# Substitutions in a nanobody designed against a HicB-like antitoxin

The target was a bacterial protein containing the HicB-like antitoxin domain of a toxin-antitoxin system.

Target sequence: MRYTVIIEKGKTSYGAYVPDLPGCVAVAETEEDVTTLIKEAIEFHIEMIKEEGKHIPKRKTKFLELEVA

Starting nanobody, numbered sequentially along the chain: QWQLVESGGGLVQAGGSLRLSCTASGFSIRTYAFAWYRQTAGNEREWVAFINGFGRAVYAKSVKGRFTISRDNAKNTVYLQMNSLKPEDTAVYYCATWEQDLERWRLIEYWGQGTPVTVSS

Predicted starting complex, target first:
Amino acid sequence: MRYTVIIEKGKTSYGAYVPDLPGCVAVAETEEDVTTLIKEAIEFHIEMIKEEGKHIPKRKTKFLELEVA
Amino acid sequence: QWQLVESGGGLVQAGGSLRLSCTASGFSIRTYAFAWYRQTAGNEREWVAFINGFGRAVYAKSVKGRFTISRDNAKNTVYLQMNSLKPEDTAVYYCATWEQDLERWRLIEYWGQGTPVTVSS
């Protein structure tokens, strides 16, 4: 399974969230740590959805970079 | 609707302890992540601690080993236990949580009003 992750650099921390999984967020002091944390949060979120007998949300978010002049 | 209210701040001497509370209303905290931030006059908010929905906690280096974030889902409350306090910990402390609005393609942030903490030397 693949999900798009948004990572934002702040002055004192990095934040991450998953647009397609509501409530799936992480904060840590480094990009490496927040990446590890958000992966764990995704795994936890999917496990909870399965335990509740619900369908896992499909990925609806795409990442695109466009060069402008 | 969604509201967060911090409490437990006050004046304490260096080396002392305080426990801050962040009580949520309008939603169950059960699956949501929370963080504590702090702010001194003239500066941007500084991240302090984070806890996810299953209890995994991480801390800024400046507070690791002294502060503990925890949650009590039955009381709809997140805590910050602050031990071995230093004058540099003086700040207004805010709790925060996040909701995703998939229809708007944005993360919505919710913050409390803050609770002031003063650590005297």

All structures and binding outcomes described here were computational predictions, and none was measured by experiment.

## L107I

With the starting nanobody as the reference, the first mutant put isoleucine in place of Leu107, a CDR3 residue lying against the target's Tyr17. The predicted effect was neutral, and leucine was retained. Ile107 met the same tyrosine, suggesting that either aliphatic isomer could cover the ring.

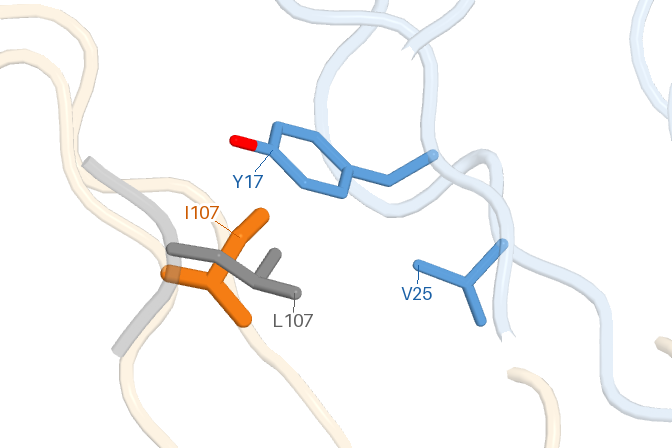
L107I beside target Tyr17 and Val25, with the old side chain in gray, the new one in orange and target residues in blue. Dashes in these pictures mark polar contacts in a single prediction; the discussion ignores those that don't recur across predictions.

## R56E

Arg56 in CDR2 touched target Leu37 and formed a salt bridge with Glu40. Reversing its charge with glutamate had a negative predicted effect. The mutant could not be placed reliably on the target, but the substitution probably turned attraction to Glu40 into repulsion. Arginine stayed.

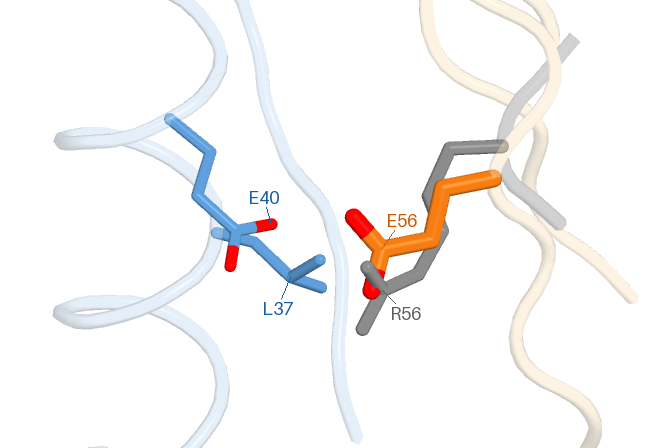
R56E with target Leu37 and Glu40.

## W105R

Trp105 in CDR3, which rested against target Thr61, was changed to arginine. The predicted effect was strongly positive, and this mutant became the reference. Arg105 kept the Thr61 contact, reached Pro19 and formed a salt bridge with Asp20, despite the nearby positive charge of target Lys60. The ion pair may have helped, although the gain could equally have come from replacing a bulky indole with a flexible, polar side chain.

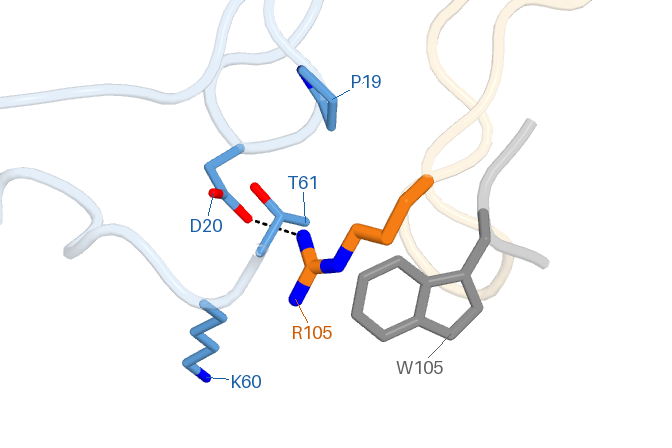
W105R among target Pro19, Asp20, Lys60 and Thr61.

## Q100E

Gln100 in CDR3 hydrogen-bonded to the target backbone at Val18 and Pro19 and lay against Pro19 and Pro22. Glutamate, similar in shape but charged, gave a negative predicted effect and was not kept. Glu100 still touched Pro22 but bonded to the Gly23 backbone instead, while the nanobody's Arg105 gained a hydrogen bond to the Pro19 backbone. A carboxylate is costly to strip of water and cannot donate hydrogen bonds, which probably suited this loop poorly.

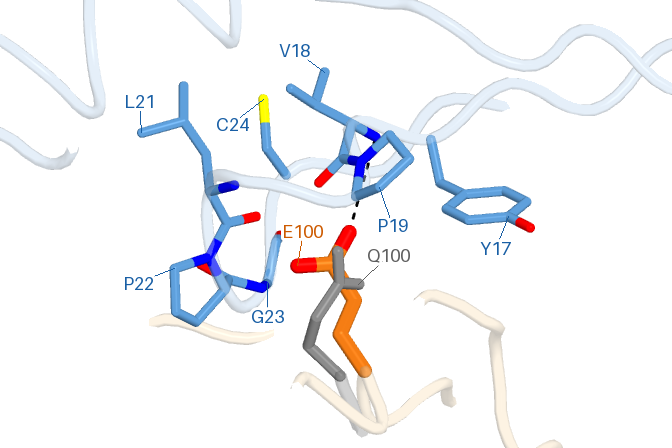
Q100E near target Val18, Pro19, Pro22 and Gly23.

## V58W

Tryptophan replaced Val58, a small CDR2 residue in contact with Leu37 on the target helix. The predicted effect was strongly negative, so valine remained. No dependable arrangement of the complex emerged. Most likely the space beside Leu37 fitted a compact hydrophobic group and had no room for an indole.

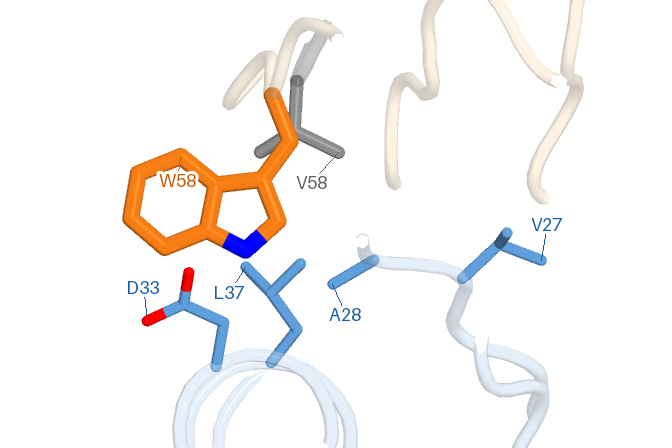
V58W with target Val27, Ala28, Asp33 and Leu37.

## R106V

Arg106 in CDR3 only grazed target Tyr17. When it became valine, the predicted effect was neutral and the reference stood. Val106 made no persistent contact with the target. Because both length and charge could be removed, this side chain appeared to contribute little.

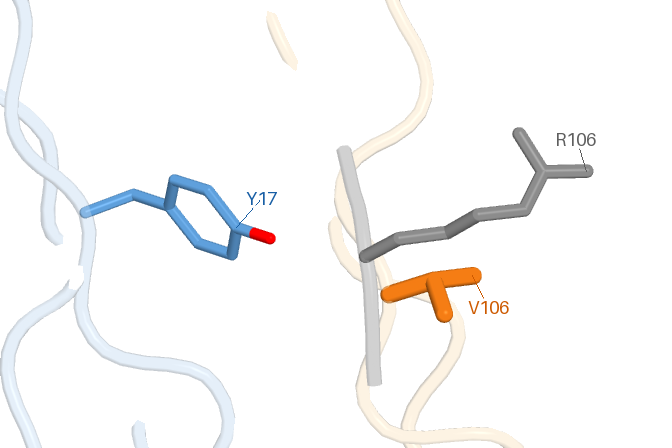
R106V near target Tyr17.

## F54I

Phe54 in CDR2, which leaned on Phe44 and Met48 of the target helix, was exchanged for isoleucine. A negative predicted effect left phenylalanine in place. Ile54 touched Phe44 but no longer reached Met48. Hydrophobicity alone was apparently insufficient, and the ring's greater reach probably let it span neighboring turns of the helix.

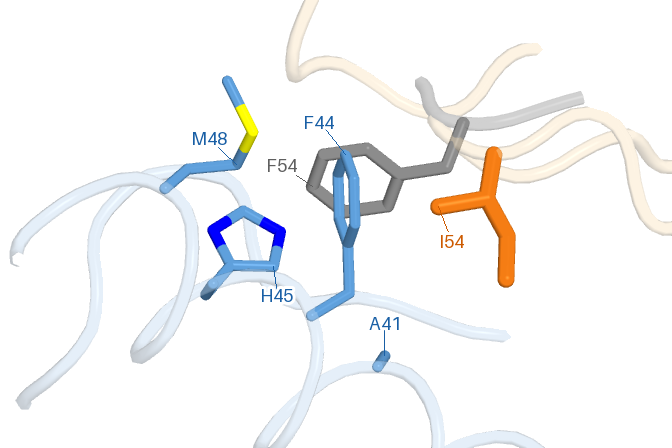
F54I with target Ala41, Phe44, His45 and Met48.

## W98I

Trp98 in CDR3 covered Val25 and Val27 on a target strand. Substituting isoleucine had a positive predicted effect, and W98I joined W105R in the reference.

Ile98 touched both valines, and contacts shifted elsewhere. The nanobody's Phe50 gained target Leu37, its Gln100 gained Tyr17, and its Arg56 moved its packing from Leu37 to Glu40. Arg105 lost both its Pro19 contact and its salt bridge with Asp20, so that ion pair seemed dispensable. The smaller side chain may have let the nanobody settle into a better overall fit.

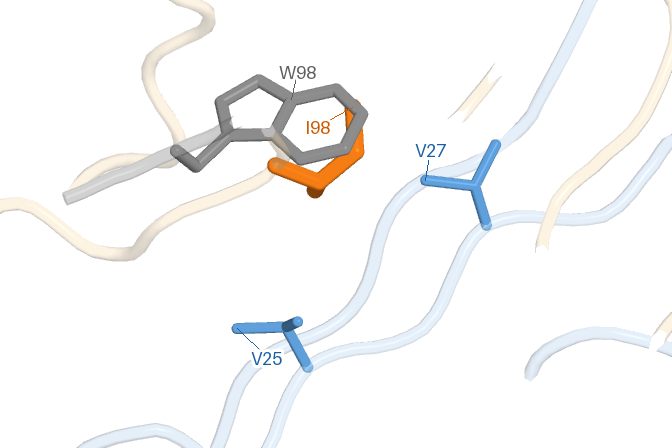
W98I beside target Val25 and Val27, with the previous nanobody superimposed on the new pose.

## L107K

In this reference, the nanobody's Leu107 contacted target Glu8, Gly15, Ala16, Tyr17 and Val25, and made a backbone hydrogen bond to Glu8. With lysine in its place, the predicted effect was strongly negative. Lys107 formed a salt bridge with Glu8 but otherwise touched only Tyr17. The nanobody also lost the salt bridge from its Glu44 to target Lys11, along with the packing of Arg56 against Glu40 and of Ile98 against Val25. The new ion pair probably could not repay the loss of nonpolar packing, and leucine was kept.

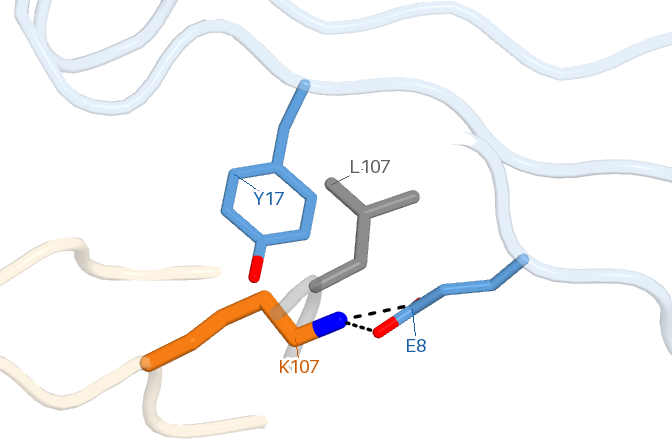
L107K with target Glu8 and Tyr17, the previous nanobody overlaid on the new pose.

## G53I

Gly53 in CDR2, which had no lasting contact with the target, became isoleucine. The predicted effect was positive, and the substitution was carried into the reference. Ile53 reached target Met48, while the nanobody's Gln100 gave up its contact with Pro22 and a hydrogen bond to the Gly23 backbone. Covering more nonpolar surface on the helix seemed to outweigh those losses.

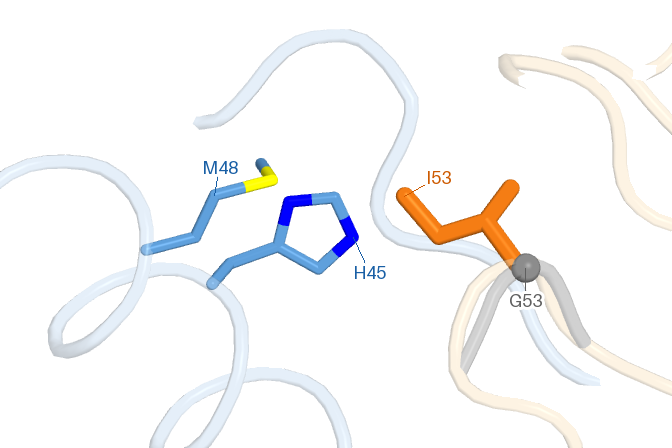
G53I beside target His45 and Met48.

## F50Y

Phe50 in CDR2 sat against Val25, Ala26 and Val27 of the target strand and Leu37 of the helix. Tyrosine, which adds only a hydroxyl, had a negative predicted effect and was not adopted. Tyr50 hydrogen-bonded to the Val25 backbone in place of packing against that residue, and kept the other contacts. The nanobody's Gln100 picked up Val25 and a bond to the Gly23 backbone. The contacts alone did not explain the decline, though burying the hydroxyl may have cost more than its bond returned.

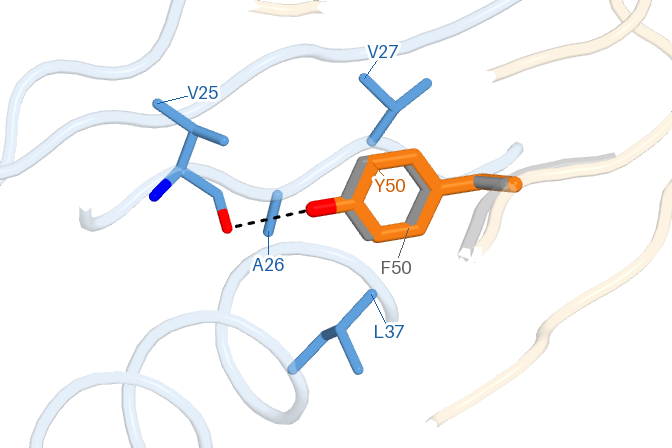
F50Y with target Val25, Ala26, Val27 and Leu37.

## Q100V

The nanobody's Gln100 now lay against target Tyr17 and hydrogen-bonded to the Val18 backbone. For a change to valine, the predicted effect was neutral, leaving the reference as it was. Val100 kept the Tyr17 contact without the hydrogen bond, which suggested that the bond offered little net benefit.

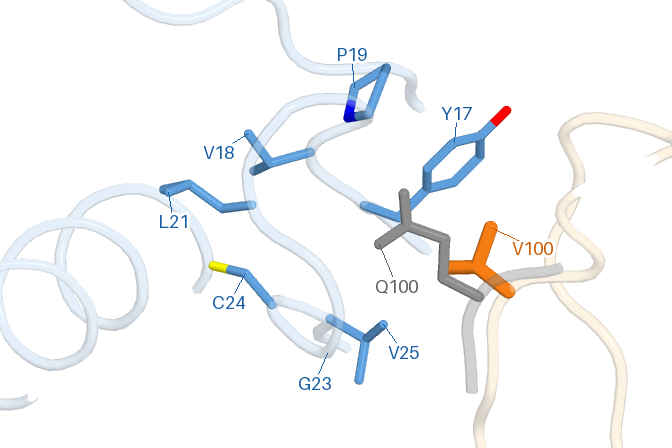
Q100V near target Tyr17, Val18, Pro19 and Gly23.

## Q100M

Methionine was next substituted for the same glutamine, the partner of target Tyr17 and Val18. Again the predicted effect was neutral, and glutamine stayed. Met100 spread over Tyr17, Val18, Pro22, Gly23, Cys24 and Val25, and the nanobody's Leu102 gained target Pro19. Broader contact brought no predicted advantage, perhaps because covering polar backbone without bonding to it offset the extra packing.

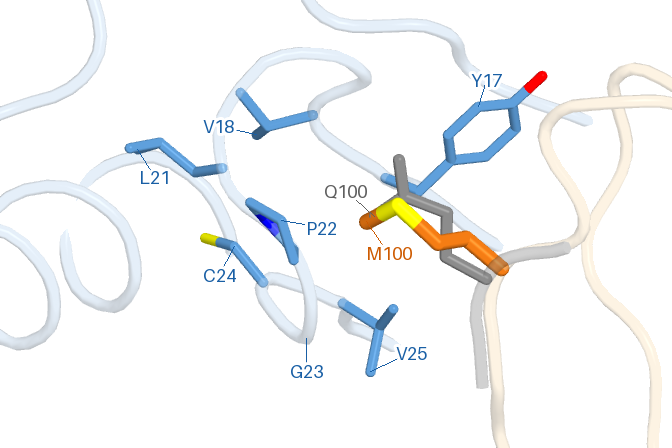
Q100M among target Tyr17, Val18, Pro22, Gly23, Cys24 and Val25.

## R105N

Arg105, by now linked to the target only through a backbone hydrogen bond to Tyr17, was replaced with asparagine. The predicted effect was negligible, so arginine remained. Asn105 made the same bond, and the nanobody's Gln100 gained one to the backbone of target Gly23. Positive charge appeared unnecessary in this setting, consistent with the idea that removing tryptophan had mattered in W105R.

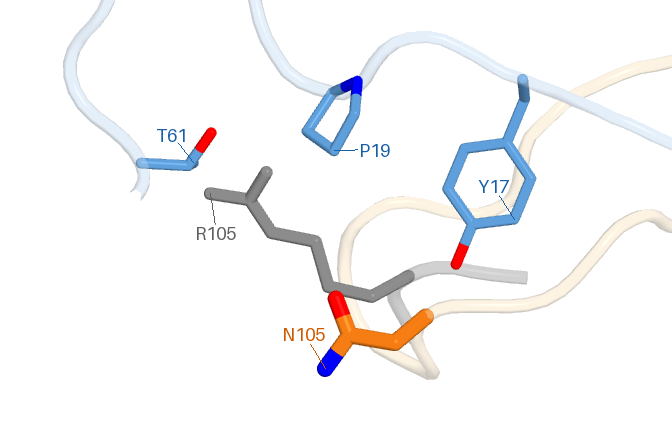
R105N with target Tyr17, Pro19 and Thr61.

## F50T

Threonine replaced the nanobody's Phe50, whose ring spanned target Val25, Ala26, Val27 and Leu37. This mutant had a strongly negative predicted effect and was set aside. Its position on the target was too uncertain to assign contacts. A short, partly polar side chain presumably could not fill the space between strand and helix.

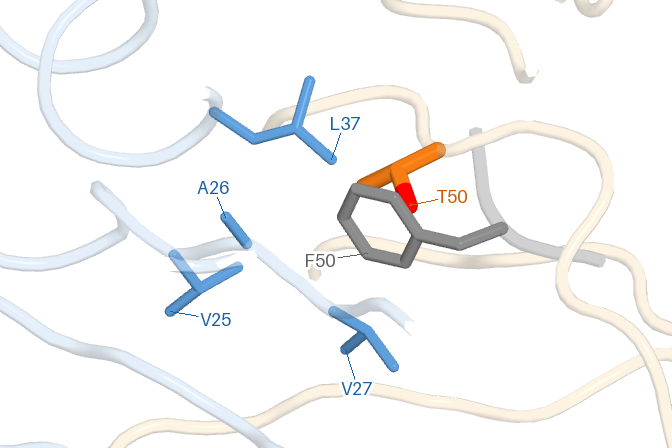
F50T beside target Val25, Ala26, Val27 and Leu37.

## F50E

Glutamate was also tried in place of Phe50, facing the same target strand and Leu37. The predicted effect was strongly negative here too, and phenylalanine was retained. No trustworthy model of the complex resulted. Besides removing the ring, the substitution would probably have forced a charge against nonpolar side chains that offered it no partner.

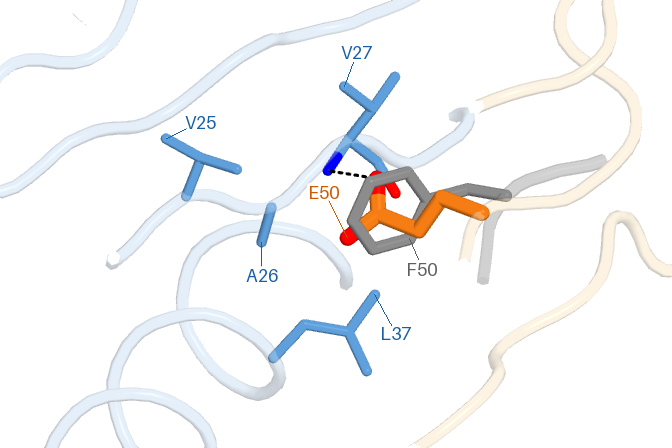
F50E near target Val25, Ala26, Val27 and Leu37.

## I53Y

The nanobody's Ile53, in contact with target Met48, was enlarged to tyrosine. The predicted effect was negative, and the reference kept isoleucine. Tyr53 left Met48 to lie against His45 and hydrogen-bond with it. Its neighbor Phe54 gained target Ala41 but lost His45 and Met48. The tyrosine thus appeared to compete with Phe54 for the helix, whereas isoleucine had complemented it.

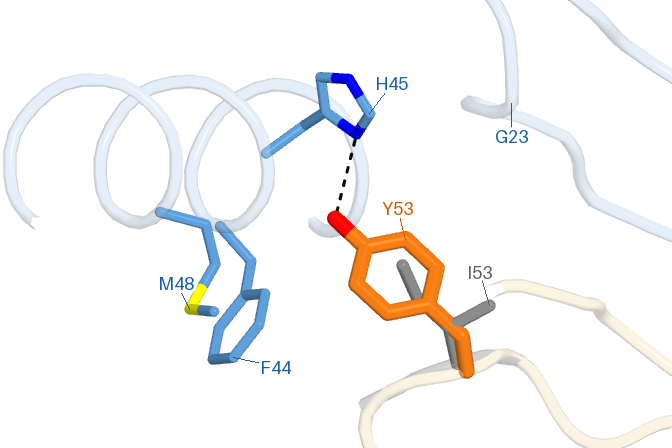
I53Y with target Gly23, Phe44, His45 and Met48.

## Q100W

Tryptophan took the place of the nanobody's Gln100, which touched target Tyr17 and bonded to the Val18 backbone. Its predicted effect was negative, and it was not carried forward. Trp100 kept only the Tyr17 contact. Further along CDR3, Arg106 lost its backbone hydrogen bond to target Tyr17, and Leu107 lost both its backbone bond to Glu8 and its contact with Val25. The indole probably displaced the loop in a way that valine and methionine had not.

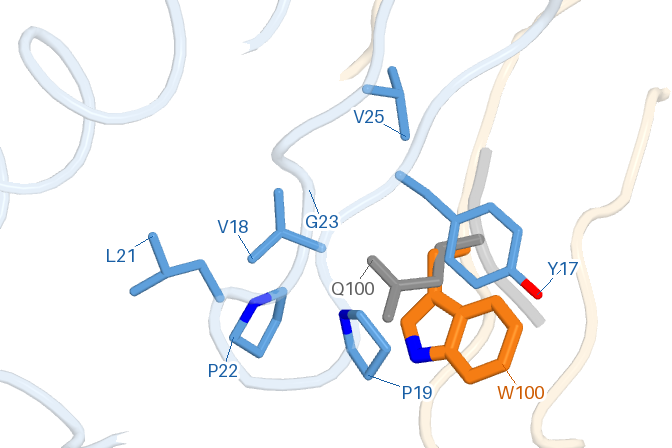
Q100W among target Tyr17, Val18, Pro19, Pro22 and Val25.

## The design carrying G53I, W98I and W105R

The best design combined G53I, W98I and W105R. Relative to the starting nanobody, their joint predicted effect was strongly positive, and the interface was modelled with confidence.

Final sequence: QWQLVESGGGLVQAGGSLRLSCTASGFSIRTYAFAWYRQTAGNEREWVAFINIFGRAVYAKSVKGRFTISRDNAKNTVYLQMNSLKPEDTAVYYCATIEQDLERRRLIEYWGQGTPVTVSS

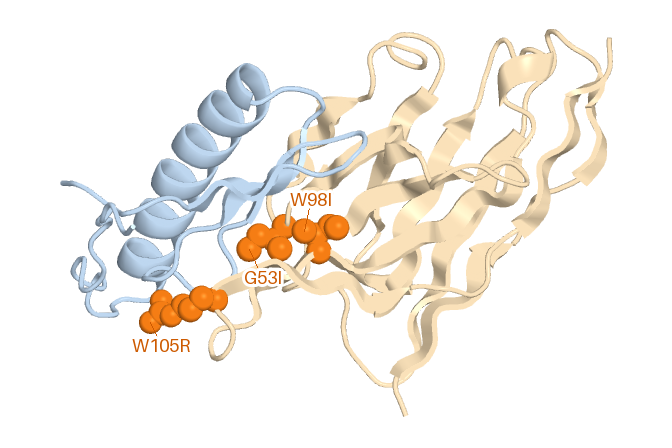
The whole final complex, with the target in pale blue, the nanobody in pale orange and the side chains from G53I, W98I and W105R as orange spheres.

## What the predictions favored against this target

The predictions favored well-fitted hydrophobic side chains over the target's strands and adjacent helix. Nanobody position 50 called for phenylalanine against target Val25 to Val27 and Leu37, with even tyrosine falling short. Around it, aliphatic residues were preferred: valine at 58, isoleucine at 98 and leucine at 107, where isoleucine did as well in the starting design. Further along the helix, the nanobody's Ile53 and Phe54 together covered target Phe44, His45 and Met48.

Polar contacts surrounded this core. Position 56 favored arginine over glutamate opposite target Glu40. In the framework, Glu44 paired with target Lys11, Trp47 bonded to Thr12 and covered Ser13 and Val27 to Glu29, and Lys61 bonded to Glu29, although none of these was varied. Nanobody positions 105 and 106 held target Tyr17 through backbone hydrogen bonds. Arginine or asparagine served at 105, and position 100 accepted uncharged side chains of moderate size.

The predictions argued against tryptophan at nanobody positions 58, 98, 100 and 105, tyrosine in place of Ile53, and smaller replacements for the rings at 50 and 54. They also disfavored glutamate at 50, 56 and 100 and lysine at 107. A new hydrogen bond or salt bridge did not improve predicted binding when it came at the expense of hydrophobic packing.